# Mutating a minibinder against a LysR family regulator

The target is a LysR family transcriptional regulator from Burkholderiales, possibly just one domain of it.

Target sequence: MELRHLRYFVAVAEELNFRRAAERVHIDQTPLSRTIRDLEEQWGVTLFVRAPRRLELTPAGIKLLVHARSLLIRLERTRCQVPPVCKHAS

Starting binder sequence: MSSEEIIEAFESKLRRIKKNYKKEAKKSGKDPKEFKKEFIQKISLEGFLGAIELFEEYIESVENVEDADEIMEELLKMFKKFRKAIKKL

The predicted pose of the binder on its target:
Amino acid sequence: MELRHLRYFVAVAEELNFRRAAERVHIDQTPLSRTIRDLEEQWGVTLFVRAPRRLELTPAGIKLLVHARSLLIRLERTRCQVPPVCKHAS
Amino acid sequence: MSSEEIIEAFESKLRRIKKNYKKEAKKSGKDPKEFKKEFIQKISLEGFLGAIELFEEYIESVENVEDADEIMEELLKMFKKFRKAIKKL
């Protein structure tokens, strides 16, 4: 599982709509939906309710969302602490 | 906490869960197929959240997390192997 998979999960979990989530993370809906299914299959968990009318989080999905938000904030902050030096003379 | 310590902690967690399988199956009094299915679902969630929690502890303890994707992949690989082993019980 890559960090971008957590980003995709959070987008879907917050939007509860694959189309809006796909727009938010700048990919097509099909690869986004596939990524979520792959995540669920890889870990053997069900994160979303597959109801015909609505996309909803399972209790597992709600728990993951809390952790995923915290993880992404921490990881993005840490990686951004070492900015690229591509624009400036040393 | 090192990446090796996180990986070892997760492996130890999975090993303990596997060790208790037969005792819990007997204690449940359920049909063996039904118990195995429920047990796999339970440990899948517990293992997944456990891996995430251990990973959070790791990134909070280090200044540089350039290996974050590699660590998560190793935890996933270990977990897949564990689930496969449980299905064979």
């Amino acid at each position: 599982m890559e960090l971008r998979h957590l980003r995709y999960f959070v987008a879907v979990a917050e939007e509860l709509n694959f189309r809006r989530a796909a727009e938010r993370v700048h990919i097509d809906q099909t690869p986004l939906s596939r990524t979520i299914r792959d995540l669920e299959e890889q870990w053997g968990v069900t994160l979303f309710v597959r109801a015909p009318r609505r996309l909803e989080l399972t209790p597992a999905g709600i728990k993951l969302l809390v952790h995923a938000r915290s993880l992404l904030i921490r990881l993005e902050r840490t990686r951004c602490q070492v900015p690229p030096v591509c624009k400036h003379a040393s | 906490m090192s990446s090796e310590e996180i990986i070892e902690a997760f492996e130890s967690k999975l090993r303990r869960i596997k060790k208790n399988y037969k005792k819990e199956a007997k204690k449940s009094g359920k049909d063996p197929k039904e118990f195995k299915k429920e047990f796999i679902q339970k440990i899948s969630l517990e293992g997944f959240l456990g891996a995430i929690e251990l990973f959070e502890e790791y990134i909070e303890s280090v200044e540089n997390v350039e290996d974050a994707d590699e660590i998560m992949e190793e935890l996933l690989k270990m977990f897949k192997k564990f689930r496969k082993a449980i299905k064979k019980l």

All structures here are computed rather than measured, so every effect on binding is a prediction.

## Trial 1: S44M/F48T/I59V/F79Q

Would I regret ordering S44M/F48T/I59V/F79Q? Probably, since predicted binding is far worse than for the starting design, which remains the running best.

Originally, binder Phe48 rests against target Trp43, Val45 and Leu64, and binder Phe79 also meets Trp43. Binder Ser44 touches target Gly44, while binder Ile59 reaches target Arg74 and Leu75. The variant cannot be placed reliably, but trading two aromatic rings for polar groups plausibly weakens the hydrophobic contact.

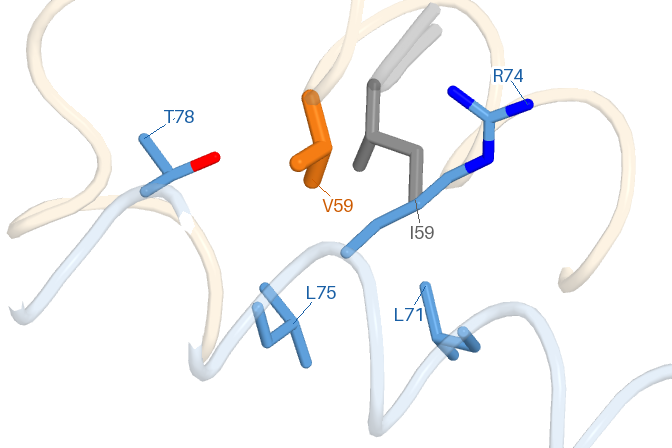
I59V near target Leu71, Arg74, Leu75 and Thr78, with the old side chain gray, the new one orange and target residues blue. Only one of the repeated predictions is pictured each time, with dashes for its possible hydrogen bonds; the text counts only contacts that most of the models share.

## Trial 2: F10H/F79W

What does F10H/F79W do to binding? It is predicted to impair it, so neither mutation is kept.

Binder Phe79, in helix 3, lies against target Trp43, which binder Phe10 in helix 1 only grazes. A bulkier ring at 79 or a more polar one at 10 might disturb this packing, but no dependable pose emerges to distinguish these explanations.

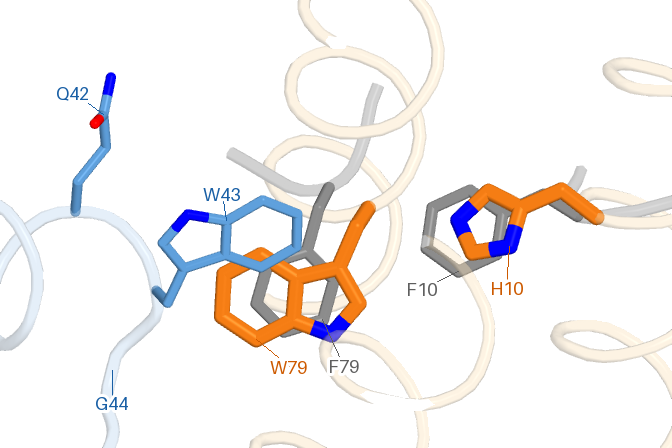
F79W and F10H beside target Gln42, Trp43 and Gly44.

## Trial 3: L49V/E56D/L76Y/F79K

In which direction does L49V/E56D/L76Y/F79K move binding? Steeply downward in the prediction, leaving the running best unchanged.

Binder Leu49 contacts target Lys63, and binder Glu56 hydrogen-bonds to target His67 while touching Leu71. Binder Leu76 and Phe79 both cover target Trp43. The variant's placement is uncertain, though shorter side chains at 49 and 56 may fall short, and lysine seems a poor substitute for a hydrophobic ring.

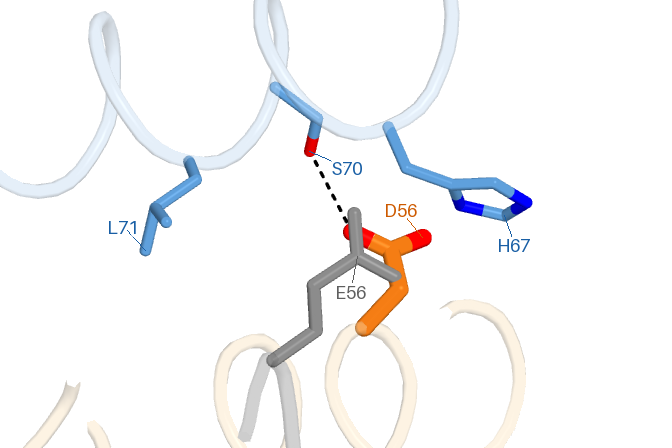
E56D near target His67, Ser70 and Leu71.

## Trial 4: Q41E/L49I/V65E/D69N

Does Q41E/L49I/V65E/D69N bind more tightly than the running best? Yes, far more tightly by prediction, and it becomes the running best.

Binder Val65 touched target Leu75 and Thr78, whereas Glu65 meets target Leu3 and forms salt bridges with Arg7 and Arg79. Binder Asn69 preserves aspartate's hydrogen bond to the target's Leu3 backbone and lies against Glu2 without bringing a negative charge. Better charge matching is a likely explanation, although no mutation is tested alone.

Binder Ile49 adds target His67 to its Lys63 contact, and binder Phe48 now also reaches target Met1, Leu6 and Leu39. Binder position 41 has no lasting contact in either form.

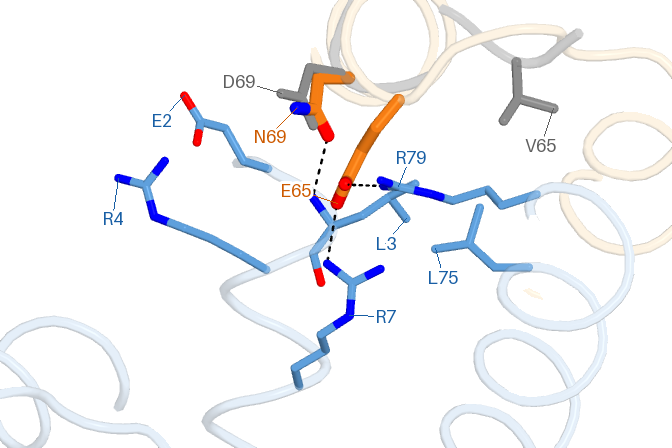
V65E and D69N near target Glu2, Leu3, Arg4, Arg7, Leu75 and Arg79, with the old binder overlaid on the new pose.

## Trial 5: N69H/M72Y/L76F/R83Q

Would ordering N69H/M72Y/L76F/R83Q be a disappointment? Probably, as modelled binding falls sharply, and the variant is dropped.

Along helix 3, binder Asn69 bonds to the target's Leu3 backbone, and binder Met72 touches target Met1. Binder Leu76 meets target Gln42 and Trp43, whose backbone hydrogen-bonds to binder Arg83. Three new rings may crowd this face, and glutamine may lack arginine's reach, but there is no trustworthy pose to check.

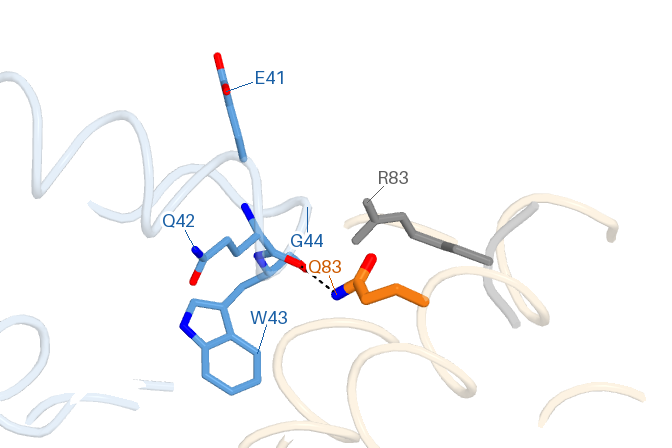
R83Q near target Glu41, Gln42, Trp43 and Gly44.

## Trial 6: F48T/I52L/M72A/F79S

How does F48T/I52L/M72A/F79S affect binding? It greatly impairs computed binding, and the running best stands.

Binder Thr48 gains a hydrogen bond to the target's Trp43 backbone but loses phenylalanine's contacts with Met1, Leu6, Leu39 and Val45. Binder Ser79 lets go of target Trp43. Binder Leu52 touches only target Met1, where isoleucine reached Leu6, Leu64, His67 and Leu71, while binder Ala72 retains its contact with target Met1. One new hydrogen bond apparently cannot repay so much lost packing.

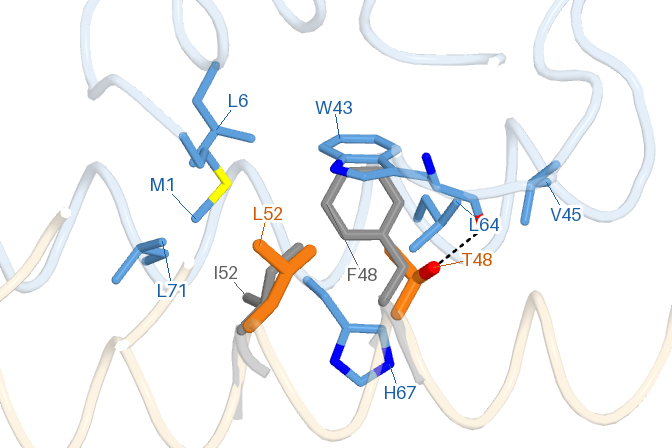
F48T and I52L among target Met1, Leu6, Trp43, Val45, Leu64, His67 and Leu71.

## Trial 7: E63K/N69D/E73K/L76F

Which way does binding go with E63K/N69D/E73K/L76F? Far downward, according to the prediction, so nothing carries forward.

Binder Asp69 keeps its backbone hydrogen bond but puts a negative charge beside target Glu2, probably causing repulsion. Binder Lys73 touches Glu2 yet loses glutamate's bond to the target's Met1 backbone. Binder Phe76 exchanges target Gln42 for Met1 while retaining Trp43, and binder Lys63, in a loop, merely brushes target Thr78. Binder Phe48 also loses target Leu6 and Leu39, so charge may be only part of the cause.

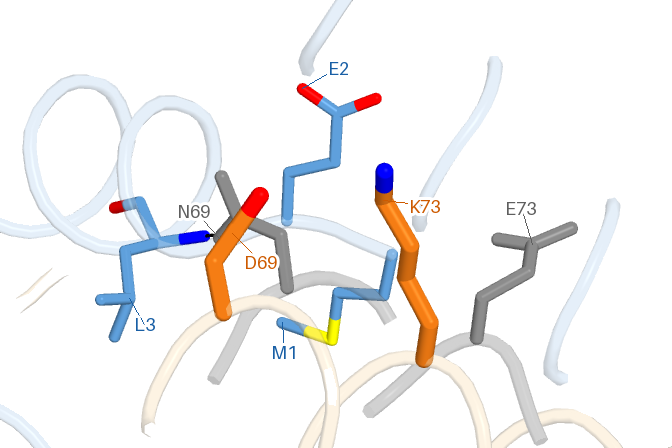
N69D and E73K beside target Met1, Glu2 and Leu3.

## Trial 8: E56F/I59L

Does E56F/I59L hold the target more tightly than the running best? No, it is expected to bind less tightly and is set aside.

Binder Glu56 hydrogen-bonds to target Ser70 and lies along Leu71 and Arg74. Phenylalanine instead settles among target Leu6, Leu64, His67, Ala68 and Leu71, and the pose shifts. Binder Leu59 gives up target Leu75 and gains a backbone hydrogen bond with Arg74, while binder Phe48 loses target Met1 and Leu6. The new hydrophobic contacts seem to come at the expense of the existing fit.

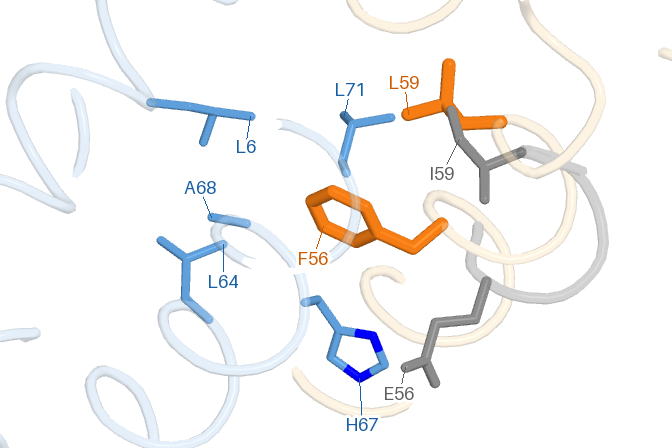
E56F and I59L near target Leu6, Leu64, His67, Ala68 and Leu71, with the old binder overlaid on the new pose.

## Trial 9: F55L/A68I

Is F55L/A68I an order I would regret? No, it improves predicted binding and takes over as the running best.

Binder Phe55 touched target Leu3 and Leu71, whereas leucine only skims Leu71. Meanwhile, binder Ile68 sits against target Leu3, which alanine hardly reached, and binder Met72 gains target Glu2, Leu3 and Leu6. Moving hydrophobic bulk from helix 2 to helix 3 may improve the fit around Leu3, though the two mutations cannot be credited separately.

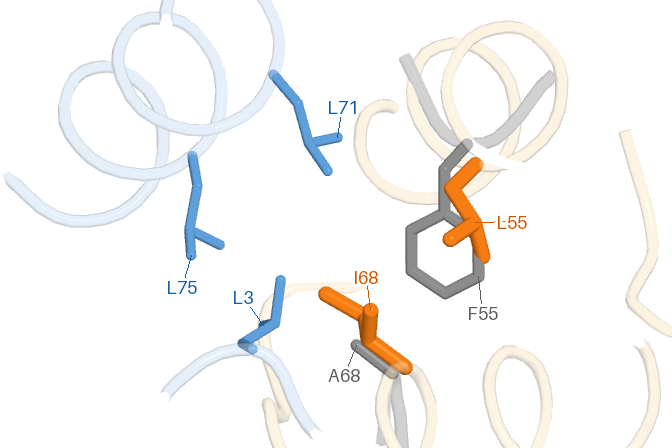
F55L and A68I near target Leu3, Leu71 and Leu75.

## Trial 10: L45P/E60P/E63K/L75I

What effect does L45P/E60P/E63K/L75I have on binding? It leaves modelled binding about unchanged, so the running best stays.

Binder Pro45 keeps target Ala60 and adds Val45, and binder Ile75 presses on target Trp43, which leucine scarcely touched. Binder Pro60 forfeits glutamate's salt bridge to target Arg74, while binder position 63 still has no steady partner. Gains and losses may cancel, or that salt bridge may contribute little.

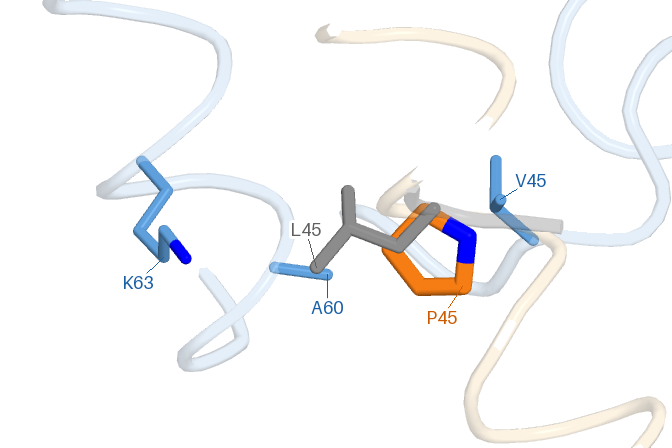
L45P near target Val45, Ala60 and Lys63.

## Trial 11: E63S/E65L/E73W/L76W

In which direction does E63S/E65L/E73W/L76W shift binding? Downward in the prediction, and the variant is not kept.

Binder Leu65 touches target Leu75 and Thr78 but cannot reproduce glutamate's salt bridges to Arg7 and Arg79, a plausible source of the decline. Despite their size, binder Trp73 and Trp76 find no new partners: the first only grazes target Met1, and the second still meets target Gln42 and Trp43. Binder Ser63 just brushes target Val82.

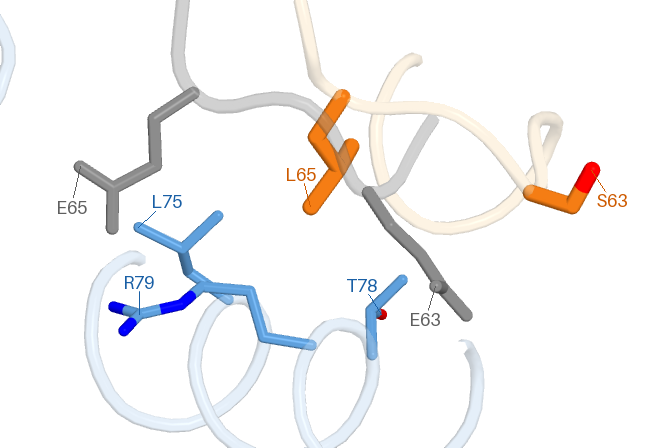
E65L and E63S near target Leu75, Thr78 and Arg79, with the old binder overlaid on the new pose.

## Trial 12: L45F/A51N/E56G/E60K

Does L45F/A51N/E56G/E60K bind more tightly than the running best? No, its computed binding is much weaker, and it is discarded.

Binder Gly56 loses the hydrogen bond to target Ser70 and most of glutamate's packing, and glycine tends to destabilize helices. Binder Lys60 replaces a salt bridge with a positive charge beside target Arg74. Since the variant with Pro60 tolerated losing that bridge, repulsion or the glycine seems a likelier cause. Binder Phe45 adds target Val45 and Lys63, and binder Asn51 brings a polar group against target Trp43.

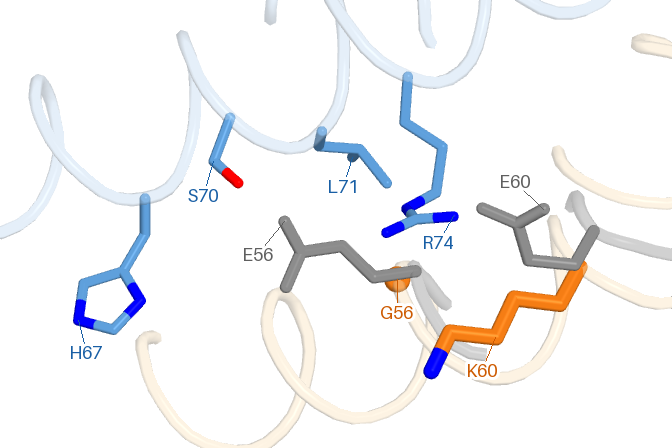
E56G and E60K near target His67, Ser70, Leu71 and Arg74.

## Trial 13: E53Y/L55I

Would I regret ordering E53Y/L55I? Not really, since predicted binding is about the same, although the running best keeps its place.

Binder Tyr53 lies against target His67 just as glutamate did. Binder Ile55 makes fuller contact with target Leu71 than leucine did, without an evident benefit. Both positions appear to allow some variation.

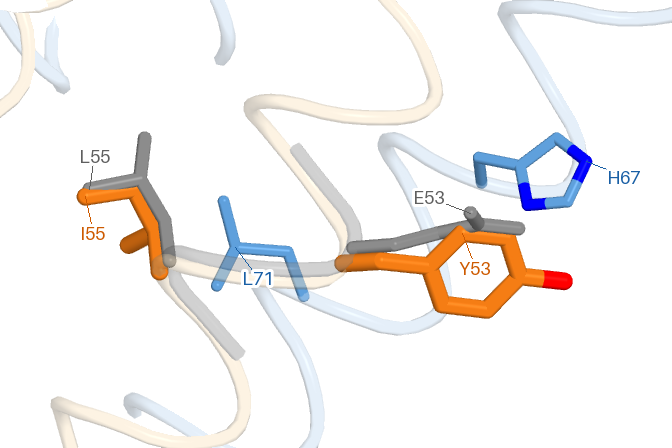
E53Y and L55I beside target His67 and Leu71.

## Trial 14: F48T/K80Q

What does F48T/K80Q do to binding? It is expected to weaken it, so the running best is retained.

Binder Thr48 keeps target Trp43 and Leu64 but no longer reaches Met1, Leu6 or Leu39. Binder Gln80 loosens lysine's contact with target Gln42, and binder Ser44 and Arg83 lose their bonds to the target's Trp43 backbone. Each variant containing Thr48 has fared worse, suggesting that the site wants a large hydrophobic group, though this mutation always has company.

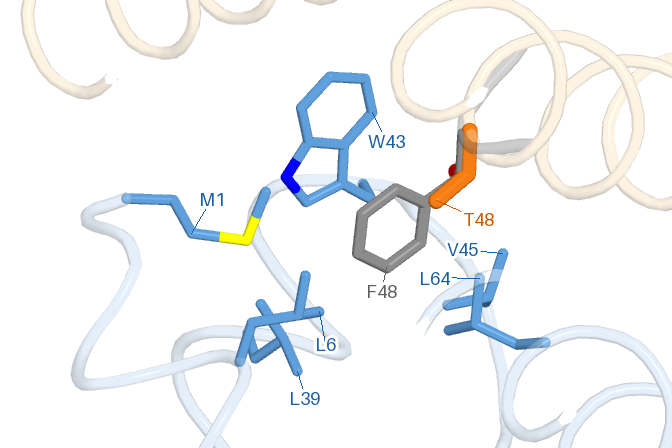
F48T among target Met1, Leu6, Leu39, Trp43, Val45 and Leu64.

## Trial 15: S12K/I52L/I59V/M72A

Which way does S12K/I52L/I59V/M72A move binding? Upward, by prediction, making this the running best.

Binder Leu52 retains target Leu6, Leu64 and His67 and swaps Leu71 for Ala68. Binder Val59 releases target Leu71 but keeps Arg74 and Leu75. Binder Ala72 retains only target Met1 of methionine's partners, and binder position 12 stays clear of the target.

Elsewhere, binder Ser44 bonds to the target's Gly44 backbone, binder Leu45 gains target Leu64, and binder Leu55 gains target Leu71. Smaller side chains may let the helices settle, though the contacts do not establish this. I52L, I59V and M72A all appeared in much poorer variants, but those also lacked binder Phe48 and Phe79.

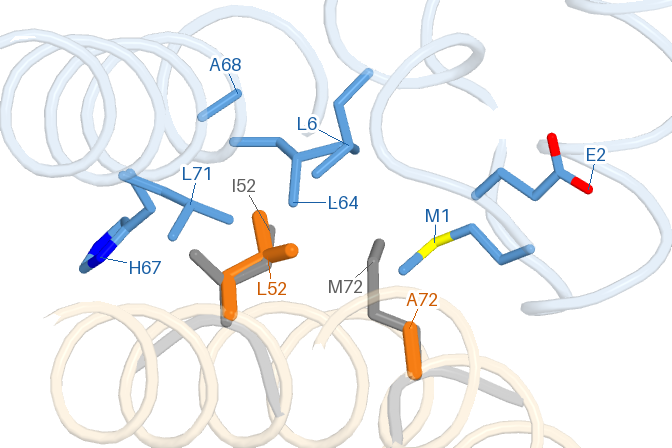
I52L and M72A near target Met1, Glu2, Leu6, Leu64, His67, Ala68 and Leu71.

## Trial 16: R15K/E53Q

Does R15K/E53Q bind more tightly than the running best? No, about as tightly in the prediction, and it is not adopted.

Binder position 15 has no stable target contact with either side chain. Binder Gln53 touches target His67 as glutamate did, suggesting that charge matters little here. Binder Leu45 loses target Leu64 at no apparent cost.

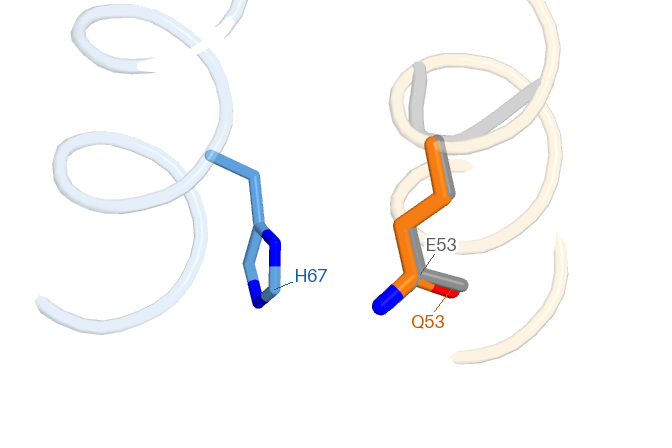
E53Q beside target His67.

## What this target wants from a binder

The best design overall comes from trial 15 and combines Q41E/L49I/V65E/D69N, F55L/A68I and S12K/I52L/I59V/M72A. Its interface is confidently modelled, and its predicted binding is far better than the starting design's.

Final binder sequence: MSSEEIIEAFEKKLRRIKKNYKKEAKKSGKDPKEFKKEFIEKISLEGFIGALELLEEYVESVENEEDINEIAEELLKMFKKFRKAIKKL

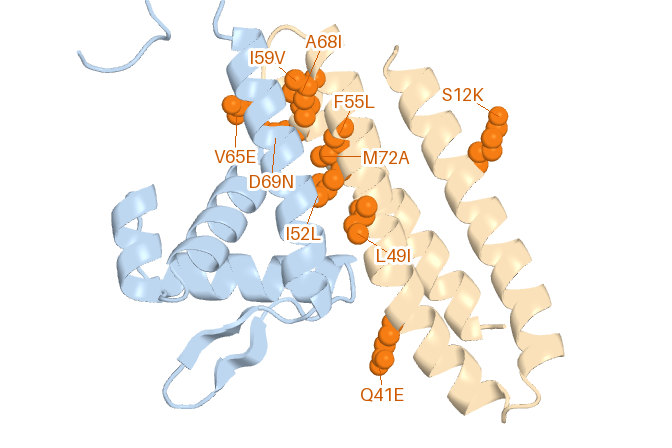
The final complex, with the target pale blue, the binder pale orange and side chains that differ from the start as orange spheres.

The predictions favor a hydrophobic center built from binder helices 2 and 3. Binder Phe48 spans target Met1, Leu6, Leu39, Trp43, Val45 and Leu64, with binder Leu76 and Phe79 also covering Trp43. Aliphatic side chains suit binder positions 52, 55, 59 and 68, which line target Leu3, Leu6, Leu64, Leu71 and Leu75. Alanine suffices at binder position 72, and position 53 is permissive.

Around that center, the predictions favor matched polar groups: binder Glu65 for target Arg7 and Arg79, binder Glu56 for target Ser70 and Arg74, and neutral binder Asn69 beside target Glu2. Binder Arg83 holds the target backbone at Glu41 and Gln42.

Although every mutation is judged in combination, the predictions argue against small or polar replacements for binder Phe48 and Phe79, against removing binder Glu56 or Glu65, and against crowding helix 3 with extra rings. They also disfavor placing like charges beside target Glu2 or Arg74.